# An antibody Fv against a PH domain-containing protein

The starting design is an antibody Fv whose CDR-H3 loop lies along a strand of its target, a PH domain-containing protein from Pseudomonadota. Nothing here is measured: both the structures and the binding effects are computational predictions.

Target: MAQVTELSKIRVPLGGQQIELQQIDHAEDGMSLLRIRIREGRRFTIFDIDPDTAQQWAQAMQHWADSQRRA

Starting design: VH: QVQLVQSGAEVKKPGSSVKVSCKASGGNISYLLISWVRQAPGQGLEWMGGILRYLDILNYAQKFQGRVTITADESTSTAYMELSSLRSEDTAVYYCARDRVQRDGNIWTLDLLLDIWGQGTTVTVSS VL: QSALTQPASVSASPGQSITISCTGTSSDIGDGDIGSWYQQHPGKAPKLLIFDVNKRASGVSHRFSGSKSGNTASLTISGLQAEDEADYYCASLDDSERYVFGTGTKVTVL

Predicted complex (target, then binder):
Amino acid sequence: MAQVTELSKIRVPLGGQQIELQQIDHAEDGMSLLRIRIREGRRFTIFDIDPDTAQQWAQAMQHWADSQRRA
Amino acid sequence: QVQLVQSGAEVKKPGSSVKVSCKASGGNISYLLISWVRQAPGQGLEWMGGILRYLDILNYAQKFQGRVTITADESTSTAYMELSSLRSEDTAVYYCARDRVQRDGNIWTLDLLLDIWGQGTTVTVSS
Amino acid sequence: QSALTQPASVSASPGQSITISCTGTSSDIGDGDIGSWYQQHPGKAPKLLIFDVNKRASGVSHRFSGSKSGNTASLTISGLQAEDEADYYCASLDDSERYVFGTGTKVTVL
């Protein structure tokens, strides 16, 4: 049975979606995964990513956000 | 096609526990989101909780928190709901029902629609 | 204990149309949506009729339609028939991923 740890929850003001991040730890002491949960009304979309993918995605999102502050 | 078959009627004394089973055929219980819903005589539907074993999802209605335990056994393809400290007001028909779940590779979509229902299990709590 | 309010009963003659309302508050349903409807005949398990506000489940008659305005969802049964005599429940999901059912409406065909 995996252990689930709540990390963050962000509400998107434009569309009202909730984006939730959780840590998933398996009993075998394997690599922790980052679970991404996106809620839109009653529907949830769920997938897990590894730390390297999470890092790449976070860097891309930060870079884009920084570029928008000058427009 | 998935079918849900529940255990038979139960008569219980106040203060005891009941464990209702819900066997899934035509699917793997670990990939099904199974909810439990009860209905007291002459009353409406009341959601108790749900489980999706593969994603380690387990959620309980606040009213039943501390009295209800929901589990799933992959080897027998059976979900269970156990309600403890029974009172006369727990007399009801207990249903299991499947929520619709879609999977595309590693992406899961939970639509939270109770589209397949078991036949119900009558639990009577009397002294 | 229900967060979604429905009329206790509605009746009409065969061939008429009826509408059942289902009202929640933003605090009861959070960011969730009143989006599904279930039919229950006496002694039977509930059956899904409508999901995503206005989509019919497989095999459900086109006489059933759903709509929503604000915190109120509506189920309309047109061309009322004797077999439509049943209890009807709306449902939503709160912010804690918990299912919330309406209080239920008994439909009587006169």
């Amino acid at each position: 049975m995996a252990q689930v740890t709540e990390l963050s929850k962000i509400r998107v003001p434009l569309g009202g979606q909730q984006i939730e991040l959780q840590q998933i730890d398996h009993a075998e002491d394997g690599m922790s995964l980052l679970r991404i949960r996106i809620r839109e009304g009653r529907r949830f979309t769920i997938f897990d990513i590894d730390p390297d993918t999470a890092q790449q995605w976070a860097q891309a999102m930060q870079h884009w956000a920084d570029s928008q502050r000058r427009a | 096609q998935v079918q849900l078959v529940q255990s038979g009627a139960e008569v219980k004394k106040p203060g005891s526990s009941v464990k209702v089973s819900c066997k899934a055929s035509g699917g793997n219980i670990s990939y099904l989101l199974i909810s439990w819903v009860r209905q007291a005589p002459g009353q409406g539907l009341e959601w108790m909780g749900g489980i999706l074993r593969y994603l380690d999802i387990l959620n309980y209605a606040q009213k039943f928190q501390g009295r209800v335990t929901i589990t799933a056994d992959e080897s027998t393809s059976t979900a269970y709901m156990e309600l403890s400290s029974l009172r006369s007001e727990d007399t009801a028909v207990y249903y299991c029902a499947r929520d619709r779940v879609q999977r595309d590779g590693n992406i899961w979509t939970l639509d939270l629609l109770l589209d397949i229902w078991g036949q119900g299990t009558t639990v009577t709590v009397s002294s | 204990q229900s967060a979604l309010t429905q009329p206790a009963s509605v009746s009409a003659s065969p061939g008429q149309s009826i509408t059942i309302s289902c009202t929640g508050t933003s605090s009861d349903i959070g960011d969730g949506d009143i989006g599904s409807w279930y039919q229950q005949h006496p002694g039977k398990a509930p059956k899904l009729l409508i999901f995503d506000v206005n989509k019919r489940a497989s095999g459900v008659s086109h006489r059933f339609s759903g709509s929503k305005s604000g915190n109120t969802a509506s189920l309309t049964i047109s061309g009322l028939q004797a077999e439509d005599e049943a209890d009807y429940y709306c449902a939503s999901l709160d912010d804690s991923e918990r299912y919330v059912f309406g209080t239920g409406t008994k439909v009587t065909v006169l």

Numbering is sequential along each chain. H: and L: mark the heavy and light chains, and target residues have no prefix.

H:Trp108 and H:Leu110 pair backbone to backbone with Ile46 and Phe44, while CDR-H2 meets Ala2 and Arg35. Acidic side chains form salt bridges with Arg11, Arg37, Arg42 and Arg43. Each mutant is compared with the reference, the best design so far.

## 1. H:T109W + L:D95T

H:Thr109 rests against Arg43, and the backbone of L:Asp95 hydrogen-bonds to Arg39. With tryptophan and threonine in their places, computed binding goes up, and this mutant becomes the reference.

The tryptophan keeps Arg43 and adds packing and a hydrogen bond with Thr45. L:Thr95 only grazes Arg39, which now pairs with L:Asp33. Either substitution could be responsible.

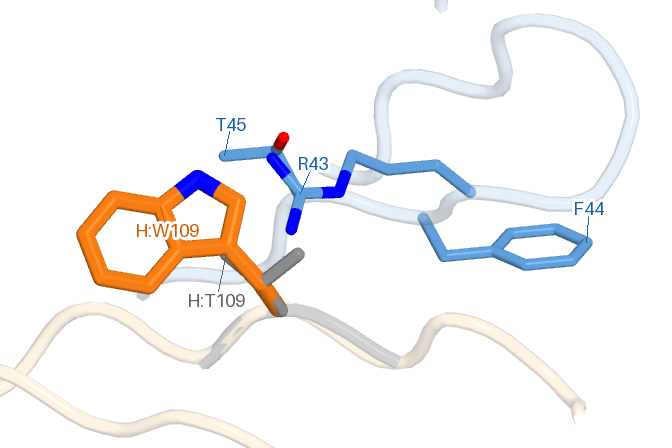
H:T109W beside Arg43, Phe44 and Thr45, with the old side chain gray, the new one orange and target residues blue. Throughout, dashed lines are the polar contacts of just the one model drawn; the discussion ignores those that don't recur across predictions.

## 2. H:L55I + H:L113V

H:Leu55 touches Arg35 and Ile46, and its backbone hydrogen-bonds to Arg35. H:Leu113 lies against Arg42. Computed binding is essentially unchanged, so the reference stays.

Isoleucine retains the hydrogen bond and Ile46, while valine loses Arg42. New contacts elsewhere with Met1 and Phe44 may compensate.

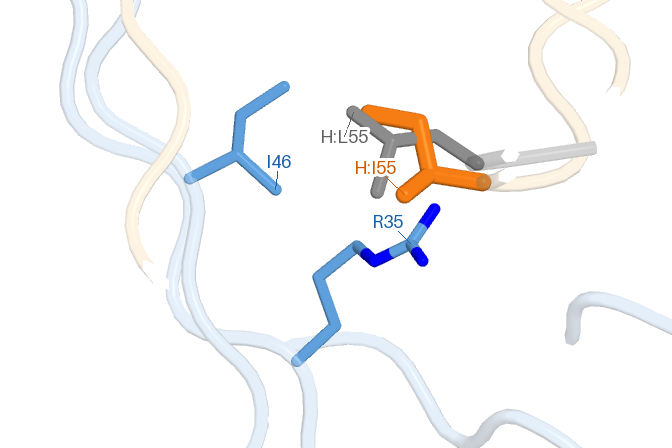
H:L55I with Arg35 and Ile46.

## 3. H:L55P + H:N106Q

Proline replaces the same leucine beside Arg35 and Ile46, and glutamine replaces H:Asn106, which skims Ile46 and Phe47. Computed binding goes down sharply.

No reliable pose emerges, so contacts cannot explain the loss. Proline may distort the backbone that meets Arg35, but its effect is not isolated.

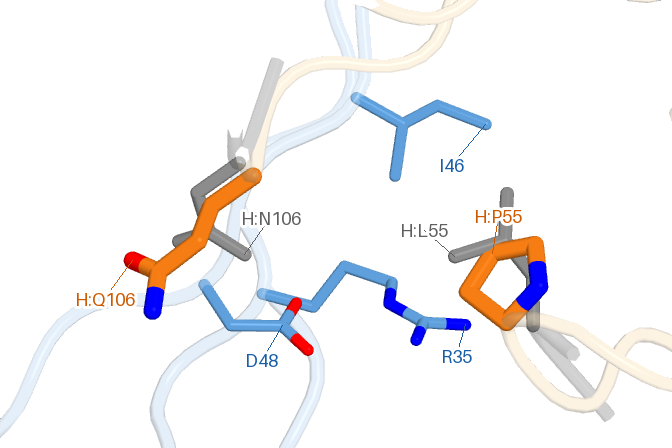
H:L55P + H:N106Q with Arg35, Ile46 and Asp48.

## 4. H:D111E + L:D33R

H:Asp111 forms salt bridges with Arg42 and Arg43, plus a backbone hydrogen bond to Arg42. L:Asp33 pairs with Arg39 and touches Gly41. In this mutant, computed binding goes down.

The Fv shifts, losing hydrogen bonds to Ala2 and Arg35. The glutamate scarcely reaches Arg42, and the arginine finds no lasting partner. Lengthening one acid and reversing the other's charge probably spoils the match to this basic surface.

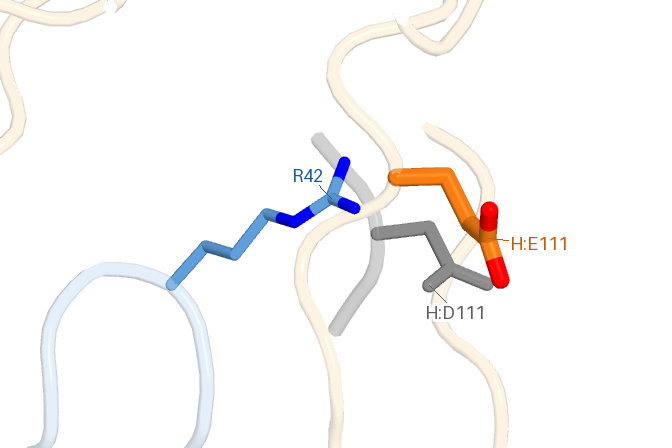
H:D111E near Arg42, with the old binder overlaid on the new pose.

## 5. L:E97V

L:Glu97 forms a salt bridge with Arg37 and touches Phe44, but sits near the like-charged Glu20. Valine leaves computed binding about level and is not kept.

Only the Phe44 contact remains. Losing an attraction and a repulsion together may roughly cancel.

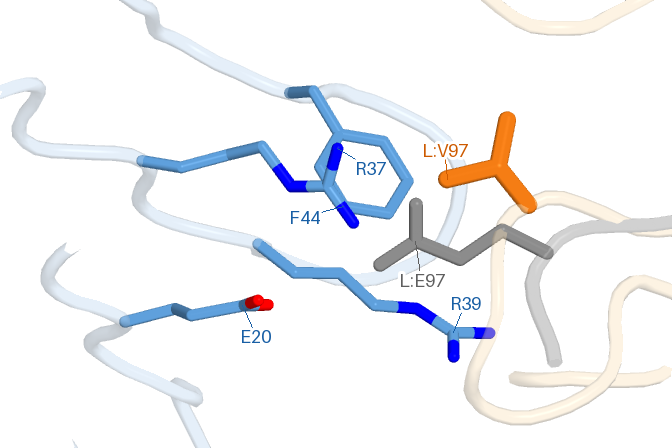
L:E97V among Glu20, Arg37, Arg39 and Phe44.

## 6. H:L112Y

H:Leu112 sits against Phe44. When it becomes tyrosine, computed binding goes up, giving a new reference.

Tyrosine keeps that contact, and L:Leu93 joins it on Phe44. H:Asp56 gains Val4 and a salt bridge with Arg35, while H:Leu55 loses its Arg35 packing. An aromatic ring plausibly fits Phe44 better, although these distant adjustments may contribute.

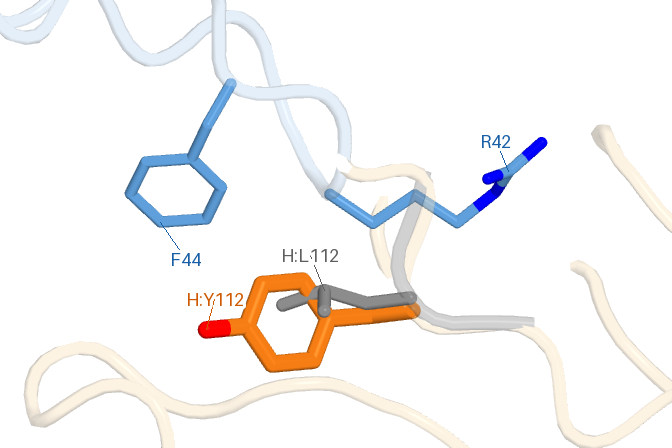
H:L112Y with Arg42 and Phe44.

## 7. H:Y31E + H:R53Q + H:D56S

H:Tyr31 has no persistent contact, and H:Arg53 touches Met1. H:Asp56 hydrogen-bonds to the Ala2 backbone, contacts Ala2 and Val4, and pairs with Arg35. Computed binding goes up, and all three substitutions are carried forward.

Serine preserves the hydrogen bond and nestles against Met1 and Ala2, while H:Leu55 regains its Arg35 packing. H:Gln53 only brushes Met1, and H:Glu31 stays out of steady contact. A more negative Fv may suit the arginine-rich site, but no substitution can be credited alone.

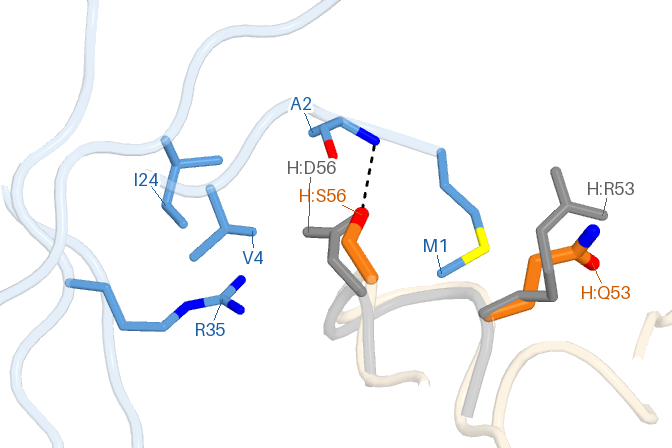
H:D56S + H:R53Q with Met1, Ala2, Val4, Ile24 and Arg35.

## 8. H:S56V + H:L110W + L:L93R

H:Ser56 holds Met1 and Ala2, and H:Leu110 pairs with the Phe44 backbone and touches Ile46. L:Leu93 contacts Arg39, Arg42 and Phe44. Replacing all three sends computed binding far down.

The complex cannot be modelled with confidence. Crowding by tryptophan and repulsion of the added arginine are plausible but unconfirmed causes.

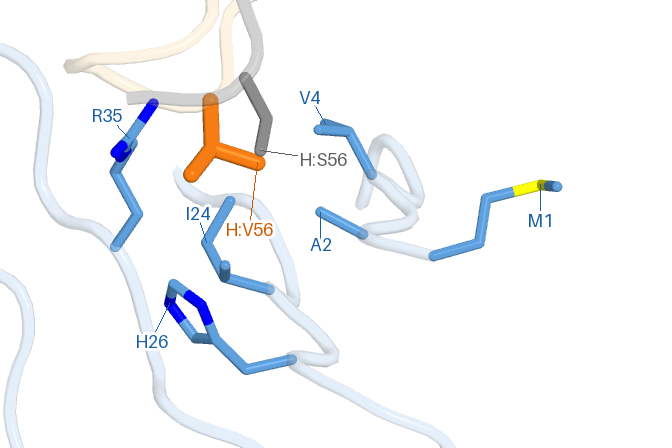
H:S56V with Met1, Ala2, Val4, Ile24, His26 and Arg35.

## 9. H:W109T + H:Y112P + L:D33N

H:Trp109 spans Arg43 and Thr45, H:Tyr112 meets Phe44, and L:Asp33 touches Gly41. Computed binding goes down steeply.

Threonine loses Thr45, and asparagine makes only glancing contacts. Proline touches Arg42 and Phe44 and gains a backbone hydrogen bond to Arg42, but H:Asp111 and L:Leu93 lose theirs to Arg42 and Arg39. A constrained loop and a missing negative charge may both matter.

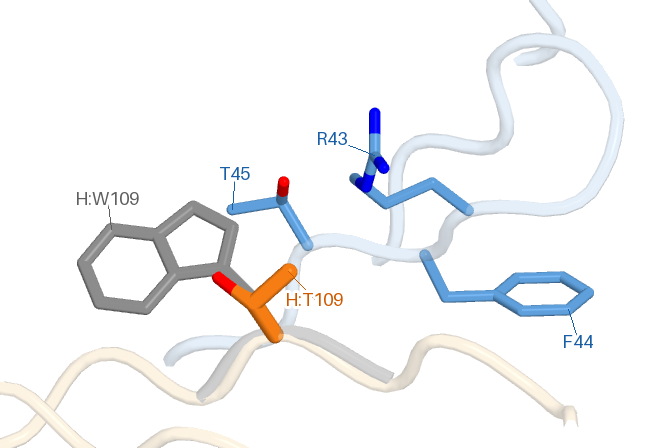
H:W109T with Arg43, Phe44 and Thr45.

## 10. H:L110R + L:F51G + L:D94Y

H:Leu110 lies along Phe44 and Ile46, framework residue L:Phe51 grazes Arg42, and the L:Asp94 backbone hydrogen-bonds to Arg39. Here computed binding goes down by a wide margin.

The pose moves: H:Arg110 pairs with the Arg42 backbone instead of that of Phe44, and H:Trp108 loses its pairing with Ile46. Neither new light-chain residue holds the target. The charged side chain probably disfavors the original strand alignment.

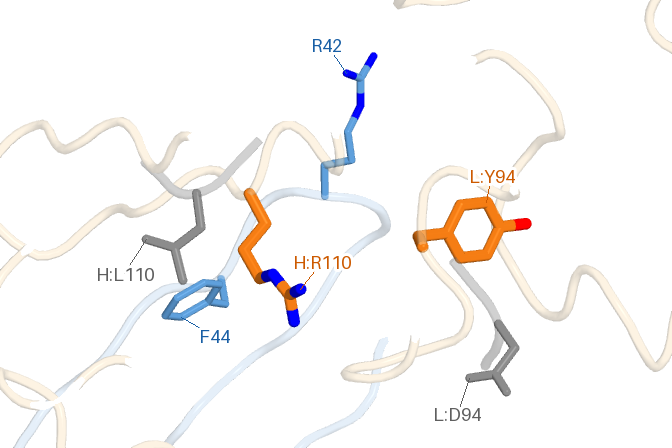
H:L110R + L:D94Y near Arg42 and Phe44, with the old binder overlaid on the new pose.

## 11. L:T95V

L:Thr95 makes marginal contact with Arg39. With valine, computed binding holds about steady, and the reference keeps threonine.

Valine is equally peripheral, suggesting that the hydroxyl contributes little.

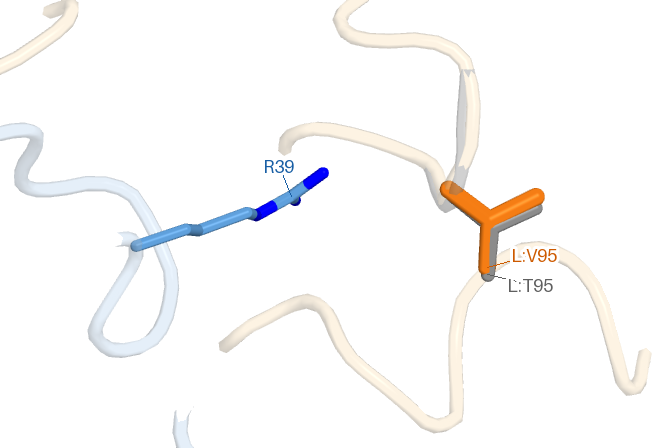
L:T95V beside Arg39.

## 12. H:Y112I + L:L93D

H:Tyr112 and L:Leu93 both touch Phe44. The leucine also meets Arg42 and hydrogen-bonds through its backbone to Arg39. The pair of substitutions takes computed binding down.

Isoleucine still reaches Phe44, but aspartate trades the leucine's contacts for a salt bridge with Arg39. That bridge apparently cannot repay the altered packing around Phe44.

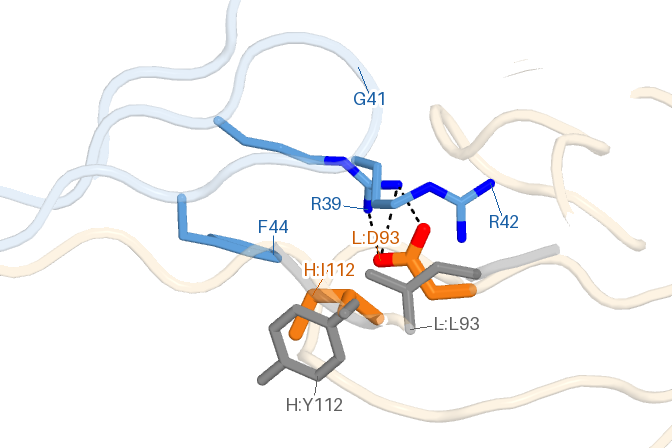
L:L93D + H:Y112I with Arg39, Gly41, Arg42 and Phe44.

## 13. H:L110Q

Glutamine replaces H:Leu110, the backbone partner of Phe44 and neighbor of Ile46. Computed binding goes down markedly.

As with arginine, backbone pairing slips to Arg42, and hydrogen bonds to Ile46 and Thr45 disappear, although glutamine gains one to Arg39. This single substitution suggests that leucine's nonpolar packing keeps the loop in register.

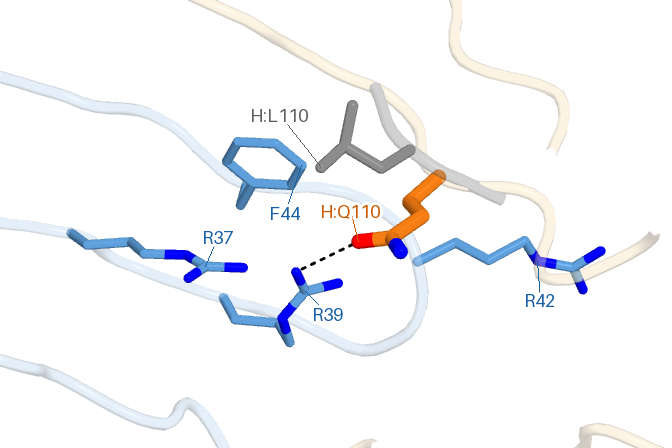
H:L110Q near Arg37, Arg39, Arg42 and Phe44, with the old binder overlaid on the new pose.

## 14. H:W109I + L:I34D

H:Trp109 covers Arg43 and Thr45 and hydrogen-bonds to the latter, whereas L:Ile34 has no regular target partner. Computed binding goes up, and the mutant takes over as reference.

Isoleucine keeps only Arg43, so the Thr45 bond appears dispensable. H:Tyr112 now pairs with the Arg42 backbone as H:Asp111 loses its backbone bond to that residue. L:Gly32 hydrogen-bonds to Arg39, and L:Glu97 no longer sits close to Glu20. L:Asp34 makes no steady contact but might act through charge or loop shape. The two effects cannot be separated.

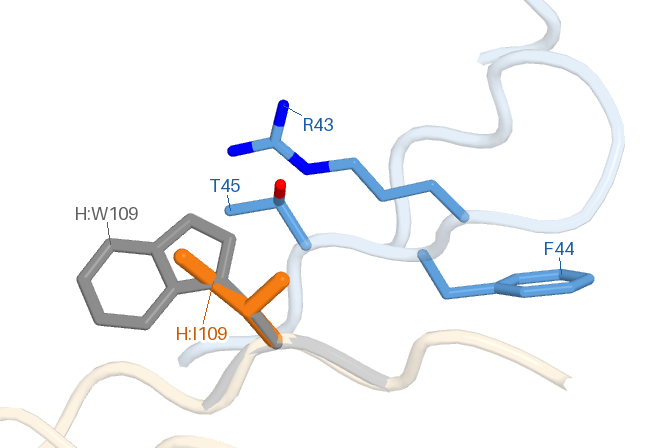
H:W109I with Arg43, Phe44 and Thr45.

## 15. H:I109K + H:L110A + L:F51T

H:Ile109 leans on Arg43, H:Leu110 contacts Phe44 and Ile46, and L:Phe51 skims Arg42. Computed binding goes down heavily.

Alanine keeps the backbone pairing but loses the packing, lysine moves to Thr45, and threonine remains peripheral. The hydrogen bonds from H:Tyr112 and L:Gly32 vanish. Lost nonpolar bulk and added positive charge are both likely contributors.

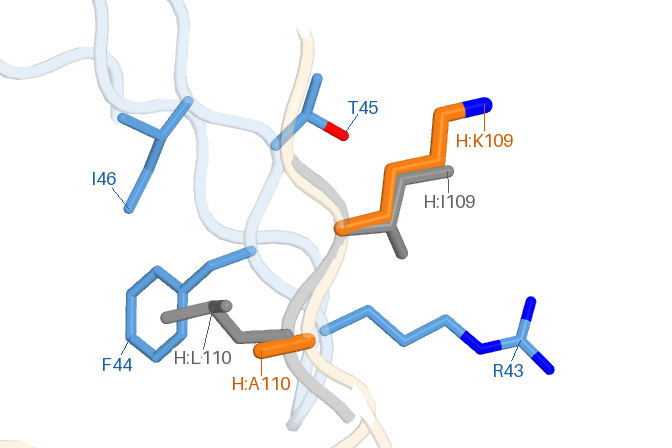
H:L110A + H:I109K with Arg43, Phe44, Thr45 and Ile46.

## The resulting design

Mutant 14 is the best overall, with a confidently modelled interface and computed binding far above the start. It carries H:Y31E + H:R53Q + H:D56S + H:T109I + H:L112Y + L:I34D + L:D95T.

Final design: VH: QVQLVQSGAEVKKPGSSVKVSCKASGGNISELLISWVRQAPGQGLEWMGGILQYLSILNYAQKFQGRVTITADESTSTAYMELSSLRSEDTAVYYCARDRVQRDGNIWILDYLLDIWGQGTTVTVSS VL: QSALTQPASVSASPGQSITISCTGTSSDIGDGDDGSWYQQHPGKAPKLLIFDVNKRASGVSHRFSGSKSGNTASLTISGLQAEDEADYYCASLDTSERYVFGTGTKVTVL

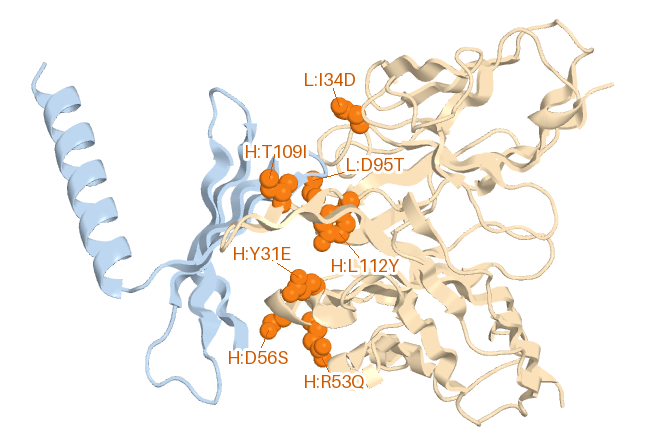
The final complex, with the target pale blue, the binder pale orange and side chains that differ from the start as orange spheres.

## What the target asks of a binder

The predictions favor a CDR-H3 whose backbone pairs with Ile46, Phe44 and Arg42 through H:Trp108, H:Leu110 and H:Tyr112. Single substitutions support leucine over glutamine at H:110 and tyrosine over leucine at H:112. Combined substitutions suggest, less firmly, a nonpolar residue at L:93, isoleucine or tryptophan at H:109, and a small polar residue at H:56.

Around this core, the predictions favor aspartates near the target's arginines, as at H:111, L:33 and L:52, while L:95 and L:97 tolerate valine. They disfavor mutants that replace H:Leu110, put proline at H:55 or H:112, or add positive charge at the interface.